# Fitting an antibody to a thioesterase active site

The active-site region of this 4-hydroxybenzoyl-CoA thioesterase family protein from Eubacteriales poses a problem of mixed chemistry. Hydrophobic side chains on its strands lie among hydroxyl groups, lysines and arginines, so a binder must cover greasy surface without stranding polar groups away from water.

Target sequence: MRSDFRFFHRLRVRYSEVDWQGIVFNAHYLTYMDVALTEYFRNIGLDYKQLAQEGKMDMALVKTTQEFISSAMFDDELEIGVRISHVGRTSYNVEFEIYKNGFEDMVFRGQTIYVNYDPVKRKSETVPDFFRSLVQAFEH

Starting antibody Fv: VH: QVQLVQSGAEVKKPGASVKVSCKASGYTDLVYFINWVRQAPGQGLEWMGEILMLFGWTYYDEKFQGRVTMTRDTSISTAYMELSRLRSDDTAVYYCARTNLAYGDALDYWGQGTTVTVSS VL: DIQMTQSPSFLSASVGDRVTITCRASQSISNELAWYQQKPEKAPKRLIYKVSTLDSGVPSRFSGSGSGTEFTLTISSLQPEDFATYYCQQDGPTSVTFGQGTKLEIK

Folding the sequences together gives this model.
């Protein structure tokens, strides 16, 4: 539901992202989700890049589901809704809804599951308290 | 339909190890944890740890660090829990249970349990 | 670790009674709270997850509510098959923790 989302990232579809007919190749939606999630983290005060470099947080994408509802075309302005719907002990779930035409047309619905892990020990790691607190404060 | 079927009862002496298996069927992917939970006679439920079937990543409860090892074999859809240096207070029924990460953290399917008796 | 305390530990009730079991956390927890029913010699069975969502096939006489540190399981009209031990469970940041259990017996 559009109303479940408190954060939207806006981007414009570029020529390199579309096919001959001007329609976005489905693979680019994974990139849109990743870009928007990065901006979501920035918005809630989490510097993911610095935390990953310091070994404090590293996430692995373990599942993604994608529904292609309608087409996006060259030069469309997309509103990419991102919300973290669940924070588990070592995992978290992200929900995505992408709209065009000022939220009138849903283009895409997606979900991702991430597991936090320690790359040196190669095992699951608890989601840090600061991450849990920032998400809870933002998502309520 | 997801089912978890565990190996049979075990009788062990103090100081030995036990390895319990949990075979999963009816699943569609590997994106789930198998959790191990034990229940001593007349007692409540005690969580021991979890293993992500996809990558074999583990997280153990602090009480069992150093004594528990969880592994899996994806080719036969089976998780294993090994508990070493057994003591008489490790006598319990050991359950495996699934967390489906797509639907949250609760344990939706449980194995039938494996009784482990530790006695001298 | 988060401690989960159930009350009462034992409850005696008659068929048709309304029963409430309370689970209290030692600190505020998320909505990742579940309720399980366990009959003698059987594995636990999930009844409710995410505080109030009934599992598939669970009768509507079961309901869950609560937030923060206090959560309840309610059985609106007790049936003969409901006599069992009930556990709450939270999935916390460092461990999964169960309540000590509430044994529900026939009066």
């Amino acid at each position: 539901m559009r109303s479940d989302f408190r954060f939207f990232h806006r981007l414009r579809v570029r020529y390199s992202e579309v096919d001959w007919q001007g329609i976005v190749f489905n693979a680019h939606y994974l990139t849109y989700m990743d870009v928007a999630l990065t901006e979501y983290f920035r918005n809630i005060g989490l510097d993911y890049k610095q935390l990953a470099q310091e070994g404090k947080m590293d996430m692995a994408l373990v599942k993604t589901t994608q529904e292609f509802i309608s087409s996006a075309m060259f030069d469309d302005e997309l509103e990419i809704g991102v919300r973290i719907s669940h924070v588990g002990r070592t995992s978290y779930n992200v929900e995505f809804e992408i709209y065009k035409n000022g939220f009138e047309d849903m283009v895409f619905r997606g979900q991702t599951i991430y597991v936090n892990y320690d790359p040196v020990k190669r095992k699951s790691e608890t989601v840090p308290d600061f991450f849990r607190s920032l998400v809870q404060a933002f998502e309520h | 339909q997801v089912q978890l079927v565990q190996s049979g009862a075990e009788v062990k002496k103090p100081g030995a190890s036990v390895k319990v298996s949990c075979k999963a069927s009816g699943y569609t992917d590997l994106v789930y944890f198998i959790n191990w939970v034990r229940q001593a006679p007349g007692q409540g439920l005690e969580w021991m740890g979890e293993i992500l079937m996809l990558f074999g990543w583990t997280y153990y409860d602090e009480k069992f660090q150093g004594r528990v090892t969880m592994t899996r074999d994806t080719s036969i859809s089976t998780a294993y829990m090994e508990l070493s240096r057994l003591r008489s207070d490790d006598t319990a029924v050991y359950y495996c249970a699934r967390t489906n990460l797509a639907y949250g953290d609760a344990l939706d399917y449980w194995g039938q349990g494996t009784t482990v008796t530790v006695s001298s | 670790d988060i401690q989960m305390t159930q009350s009462p530990s034992f409850l005696s009730a008659s068929v048709g009674d309304r029963v409430t079991i309370t689970c209290r956390a030692s600190q505020s927890i998320s909505n990742e709270l579940a309720w399980y029913q366990q009959k003698p010699e059987k594995a636990p069975k999930r009844l409710i997850y995410k505080v109030s969502t009934l599992d598939s096939g669970v009768p509507s006489r079961f309901s869950g509510s609560g937030s923060g540190t206090e959560f309840t399981l309610t059985i609106s009209s007790l049936q003969p098959e409901d006599f069992a031990t009930y556990y709450c469970q939270q999935d916390g940041p460092t461990s999964v923790t169960f309540g000590q259990g509430t044994k529900l017996e026939i009066k």

Binder residues are labelled heavy or light and numbered sequentially along each chain, not by an antibody convention. Every structure and outcome here is computed rather than measured.

## 1. Heavy D105N and light G92W

Heavy D105 in CDR-H3 hydrogen-bonds to target H86, while light G92 in CDR-L3 grazes target R89. The variant is predicted to be strongly affinity-lowering, and the starting design remains the running best.

No reliable pose emerges. Removing a charge or crowding the glycine position could be responsible.

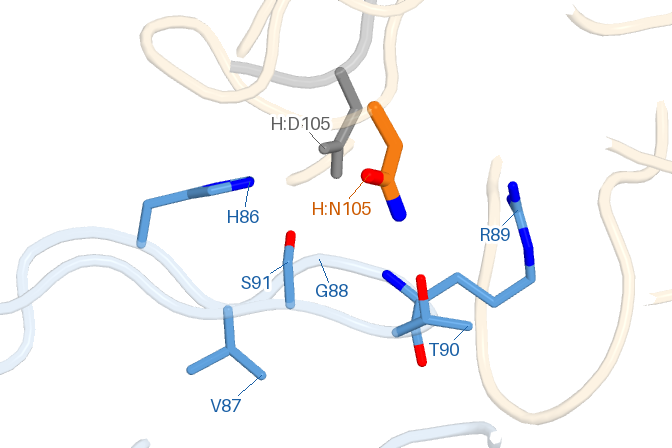
Heavy D105N, with the old side chain gray, the new one orange, and target residues H86 through S91 blue. Each close-up shows one of several predicted models, with close polar atoms joined by dashes; the text counts only contacts that most of the models share.

## 2. Heavy W57F and heavy A102E

Heavy W57 in CDR-H2 rests against target A60, V115, Y117 and R122 through S124. Heavy A102 in CDR-H3 skims target N93 and I113. The modelled interface binds about as well as before, so neither mutation is kept.

Heavy E102 forms a salt bridge with target K63. The smaller heavy F57 releases target A60 and V115, although heavy F55 picks up the alanine. Gains and losses may cancel.

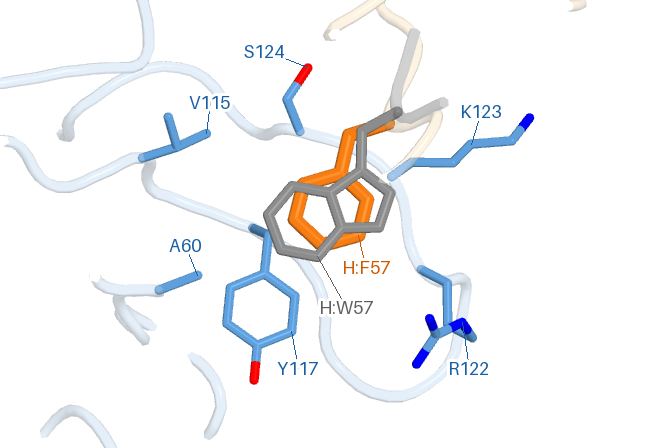
Heavy W57F among target A60, V115, Y117 and R122 through S124.

## 3. Heavy L101V and light V96Y

Heavy L101 in CDR-H3 touches target I113 and makes a backbone hydrogen bond to target N93. Light V96 in CDR-L3 scarcely reaches target R89. After these mutations, the binder is predicted to lose affinity relative to the running best, which stands.

The variant cannot be placed confidently. Valine may be too short, or tyrosine too large.

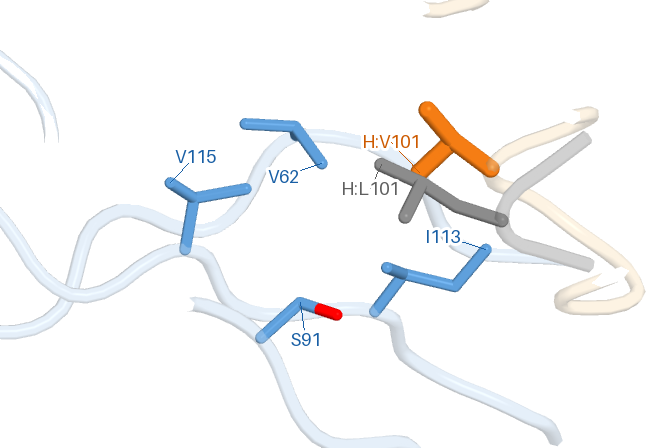
Heavy L101V, superimposed on the earlier design's pose, near target V62, S91, I113 and V115.

## 4. Heavy V31F and light P93D

Heavy V31 in CDR-H1 lies against target V62 and K63. Light P93 in CDR-L3 brushes target R89, T126, D129 and R132. The pair is expected to lower affinity sharply and is discarded.

With no dependable pose, the cause is uncertain: phenylalanine might crowd the strand, or losing proline might loosen the loop.

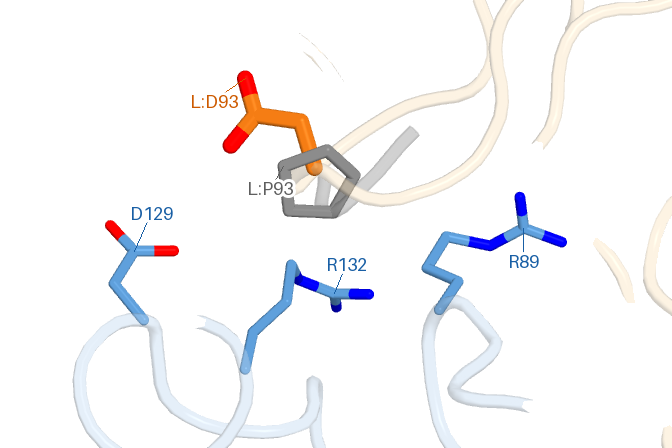
Light P93D beside target R89, D129 and R132.

## 5. Heavy L54S and heavy W57F

In CDR-H2, heavy L54 touches target V62, and heavy W57 covers the patch around target Y117. Our model estimates that these mutations boost binding, and the variant becomes the running best.

Heavy F57 keeps the tryptophan's partners, heavy S54 makes no lasting contact, and heavy L52 leaves target V115. These contacts do not explain the gain. Since variant 2 shares heavy W57F, the difference presumably lies in the accompanying mutations.

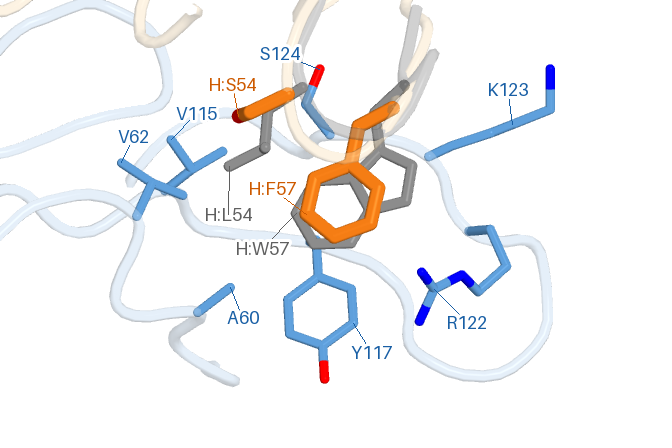
Heavy W57F and L54S with target A60, V62, V115, Y117 and R122 through S124.

## 6. Heavy F55M and heavy L101W

Heavy F55 in CDR-H2 leans on target V62. Heavy L101 now touches target S91 as well as I113 and N93. This variant is predicted to be strongly affinity-lowering and is dropped.

Its pose is unresolved. Tryptophan may overfill the leucine's space, and flexible methionine may replace a flat ring poorly.

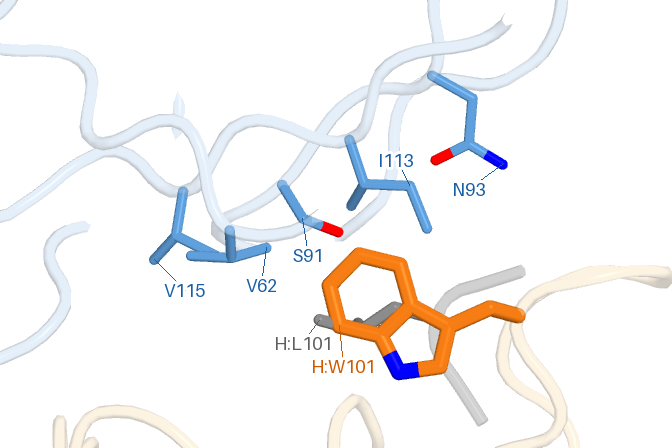
Heavy L101W near target V62, S91, N93, I113 and V115.

## 7. Heavy V31D and heavy F55I

Heavy V31 and F55 both contact target V62, and the valine also meets target K63. For this variant, the computed interface binds worse, and the running best stands.

Heavy D31 gains a salt bridge with target K63, but heavy I55 only skims the surface, and heavy F57 loses target A60 and V115. Although heavy L52 now reaches target V62, the lost hydrophobic packing probably outweighs the new charge pair.

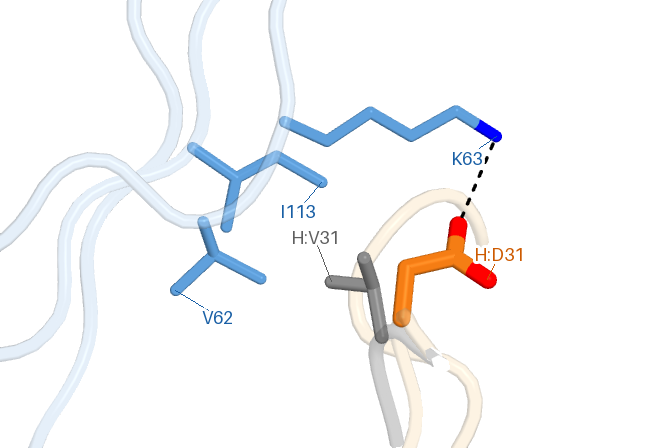
Heavy V31D beside target V62, K63 and I113.

## 8. Heavy F33Y and light G92N

Heavy F33 in CDR-H1 rests on target S124, and light G92 grazes target R89. After these mutations, the binder shows a predicted gain in affinity, and both are carried forward.

Heavy Y33 hydrogen-bonds to target T90 and S124, and light N92 to target R132 and the V87 backbone. Heavy L52 and Y59 gain packing with target V115 and S124 respectively, while light D91 loses its salt bridge to target R89. The added hydroxyl and amide plausibly satisfy polar groups, though their contributions cannot be separated.

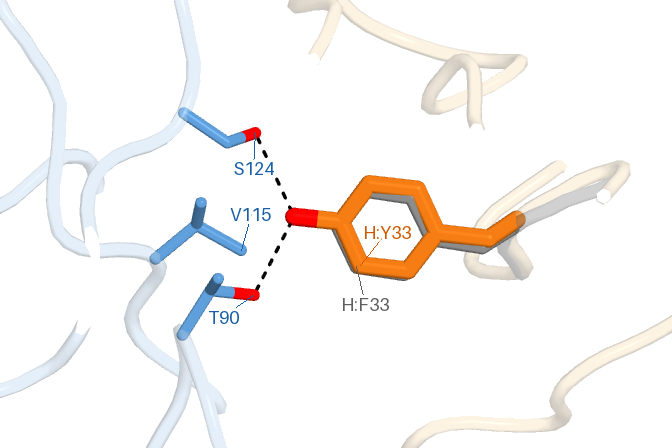
Heavy F33Y with target T90, V115 and S124.

## 9. Heavy L101W and light D91W

Heavy L101 sits against target S91 and I113 and bonds to target N93. Light D91 in CDR-L3 now only brushes target R89. These mutations are expected to lower affinity and are not kept.

Heavy W101 hydrogen-bonds to target S91 and extends to target V115, but loses the backbone bond to target N93. Light W91 meets target R89, while light N92 loses its hydrogen bonds. Extra bulk seemingly fails to repay the lost polar contacts.

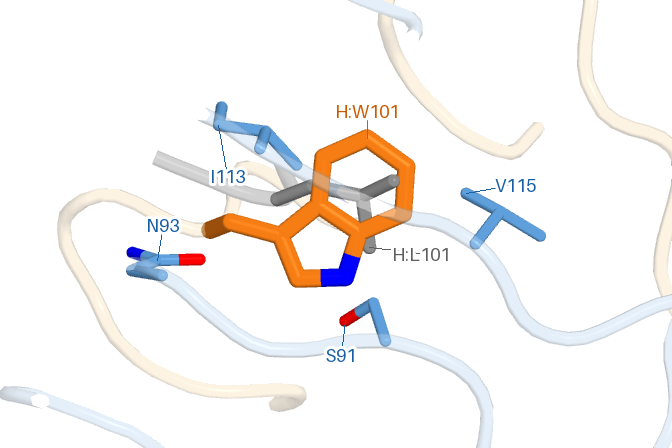
Heavy W101 in place of L101, with target S91, N93, I113 and V115.

## 10. Heavy N100D and light D91W

Heavy N100 in CDR-H3 has no persistent target contact, and light D91 lightly touches target R89. Our model estimates that the pair boosts binding, making this the running best.

Light W91 lies against target R89 and R132, as suits an aromatic ring among arginines. Light P93 gains a backbone hydrogen bond to target R89, while light N92 again loses its bonds. Heavy D100 stays out of contact but might complement the site's positive charge, so credit remains unassigned. The comparison suggests that heavy L101W was the liability in variant 9.

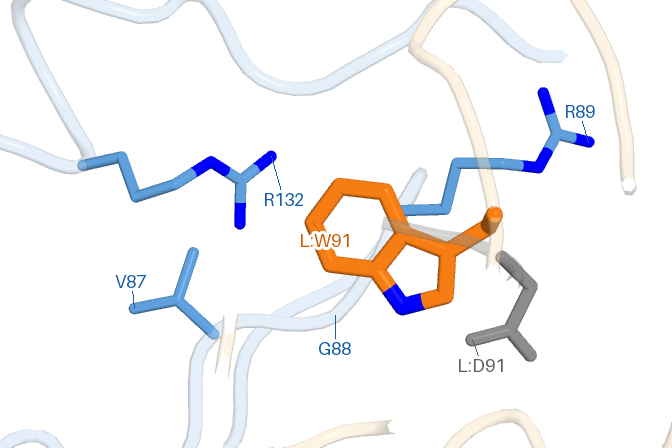
Light D91W beside target V87, G88, R89 and R132.

## 11. Heavy S54I and heavy L101S

Heavy S54 has no stable partner, whereas heavy L101 engages target S91, N93 and I113. The variant is predicted to be strongly affinity-lowering and is set aside.

No trustworthy pose is available. Serine probably cannot supply leucine's hydrophobic packing, though the isoleucine may also cost something.

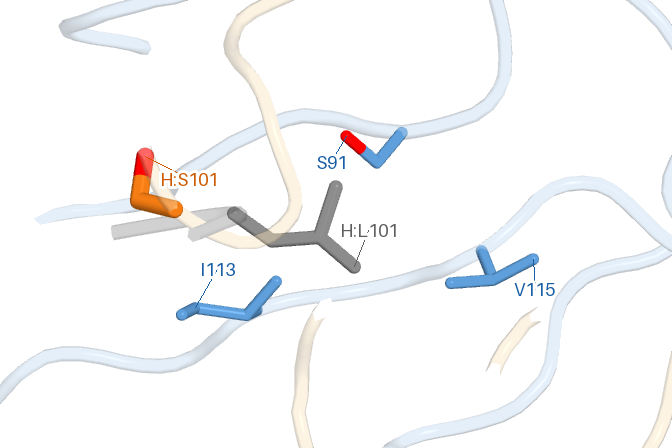
Heavy L101S near target S91, I113 and V115.

## 12. Heavy F57L and heavy Y59A

In CDR-H2, heavy F57 spans the patch around target Y117, and heavy Y59 covers target S124 and T126. The modelled interface binds worse, leaving the running best unchanged.

Heavy L57 misses target A60 and V115, heavy A59 hardly reaches target S124, and light P93 loses its bond. New packing by heavy Y33, heavy F55 and light V96 apparently cannot replace the broad aromatic surfaces.

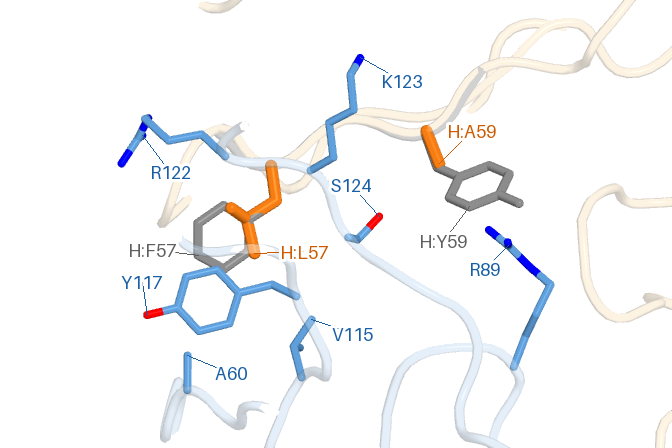
Heavy F57L and Y59A with target A60, R89, V115, Y117 and R122 through S124.

## 13. Heavy T58Q and heavy L101T

Heavy T58 in CDR-H2 hydrogen-bonds backbone to backbone with target S124, and heavy L101 contacts target S91, N93 and I113. After these mutations, the binder shows a large predicted loss in affinity, and neither is kept.

Heavy T101 retains the backbone bond but loses the packing, suggesting that this bond alone is insufficient. Heavy Q58 and Y33 also lack their bonds to target S124, as does light P93 to target R89, so either mutation could contribute.

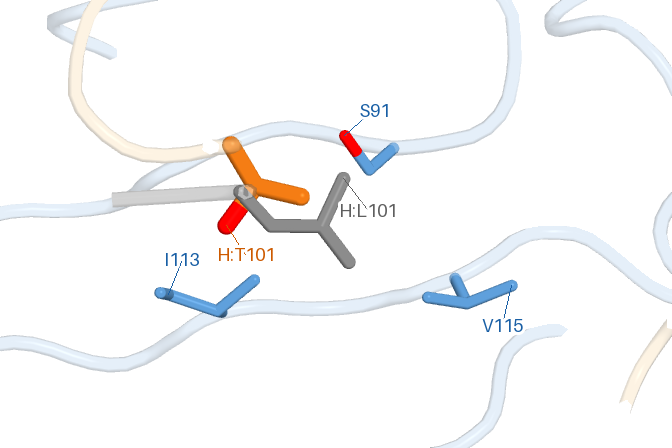
Heavy L101T near target S91, I113 and V115.

## 14. Heavy L101Y and light W91Q

Heavy L101 engages target S91, N93 and I113, while light W91 lies against target R89 and R132. The pair is expected to lower affinity greatly and is discarded.

Heavy Y101 keeps the packing but loses the bond to target N93. Light Q91 trades arginine packing for a backbone bond to target R89, while heavy D105 and light P93 lose their bonds to that residue. New contacts from light N92 and heavy Y59 seem inadequate compensation.

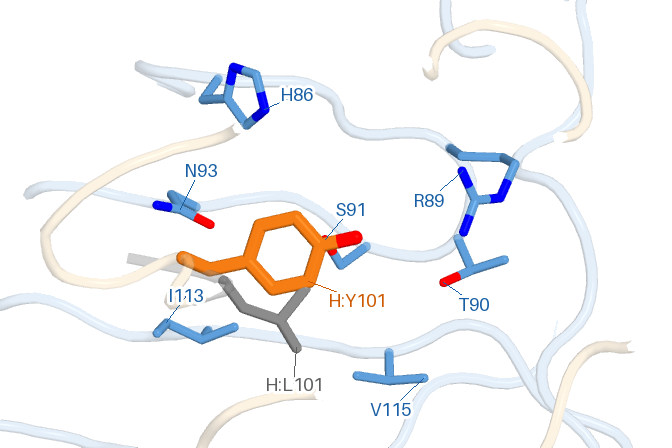
Heavy L101Y among target H86, R89, T90, S91, N93, I113 and V115.

## 15. Heavy F55E and heavy D105Y

Heavy F55 touches target V62 and makes a backbone hydrogen bond to target R122. Heavy D105 meets target G88 and hydrogen-bonds to the target R89 backbone. Our model estimates that these mutations greatly diminish binding, so the running best stands.

Heavy E55 forms a salt bridge with target R122 but leaves target V62, and heavy Y105 finds no steady partner. Light W91 loses target R132, and light P93 its bond. As in variant 7, a new salt bridge appears not to cover the losses.

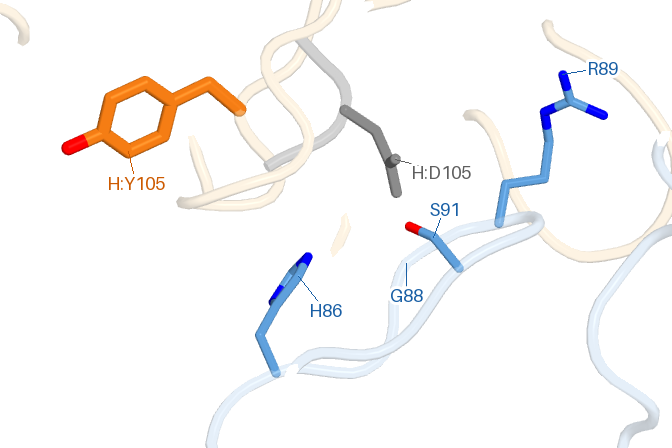
Heavy D105Y beside target H86, G88, R89 and S91.

## What the target wants

Variant 10 is the overall best, carrying heavy F33Y, L54S, W57F and N100D with light D91W and G92N. It is predicted to bind far better than the start, with moderate confidence in the modelled interface.

Final sequence: VH: QVQLVQSGAEVKKPGASVKVSCKASGYTDLVYYINWVRQAPGQGLEWMGEILMSFGFTYYDEKFQGRVTMTRDTSISTAYMELSRLRSDDTAVYYCARTDLAYGDALDYWGQGTTVTVSS VL: DIQMTQSPSFLSASVGDRVTITCRASQSISNELAWYQQKPEKAPKRLIYKVSTLDSGVPSRFSGSGSGTEFTLTISSLQPEDFATYYCQQWNPTSVTFGQGTKLEIK

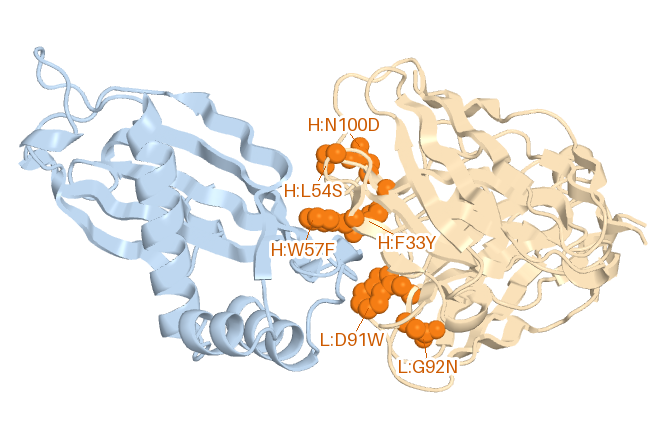
The final complex, with the target pale blue, the binder pale orange, and side chains that differ from the start as orange spheres.

Because the mutations come in pairs, single-position preferences remain inferences. The predictions favor hydrophobic cover for the target's strands: heavy V31 and F55 on target V62, aromatic rings at heavy 57 and 59 around target Y117 and S124, and especially leucine at heavy 101, which combines packing on target I113 with a backbone bond to target N93.

Around that core, they favor a tyrosine at heavy 33 for target T90 and S124, and tryptophan at light 91 against target R89 and R132. The best design also keeps acidic partners: heavy D29 for target K63, heavy E50 and D105 for target R89, and light E32 for target H86.

The predictions argue against shrinking or enlarging heavy L101, replacing heavy D105, stripping the rings from CDR-H2, or giving up hydrophobic packing to gain a salt bridge.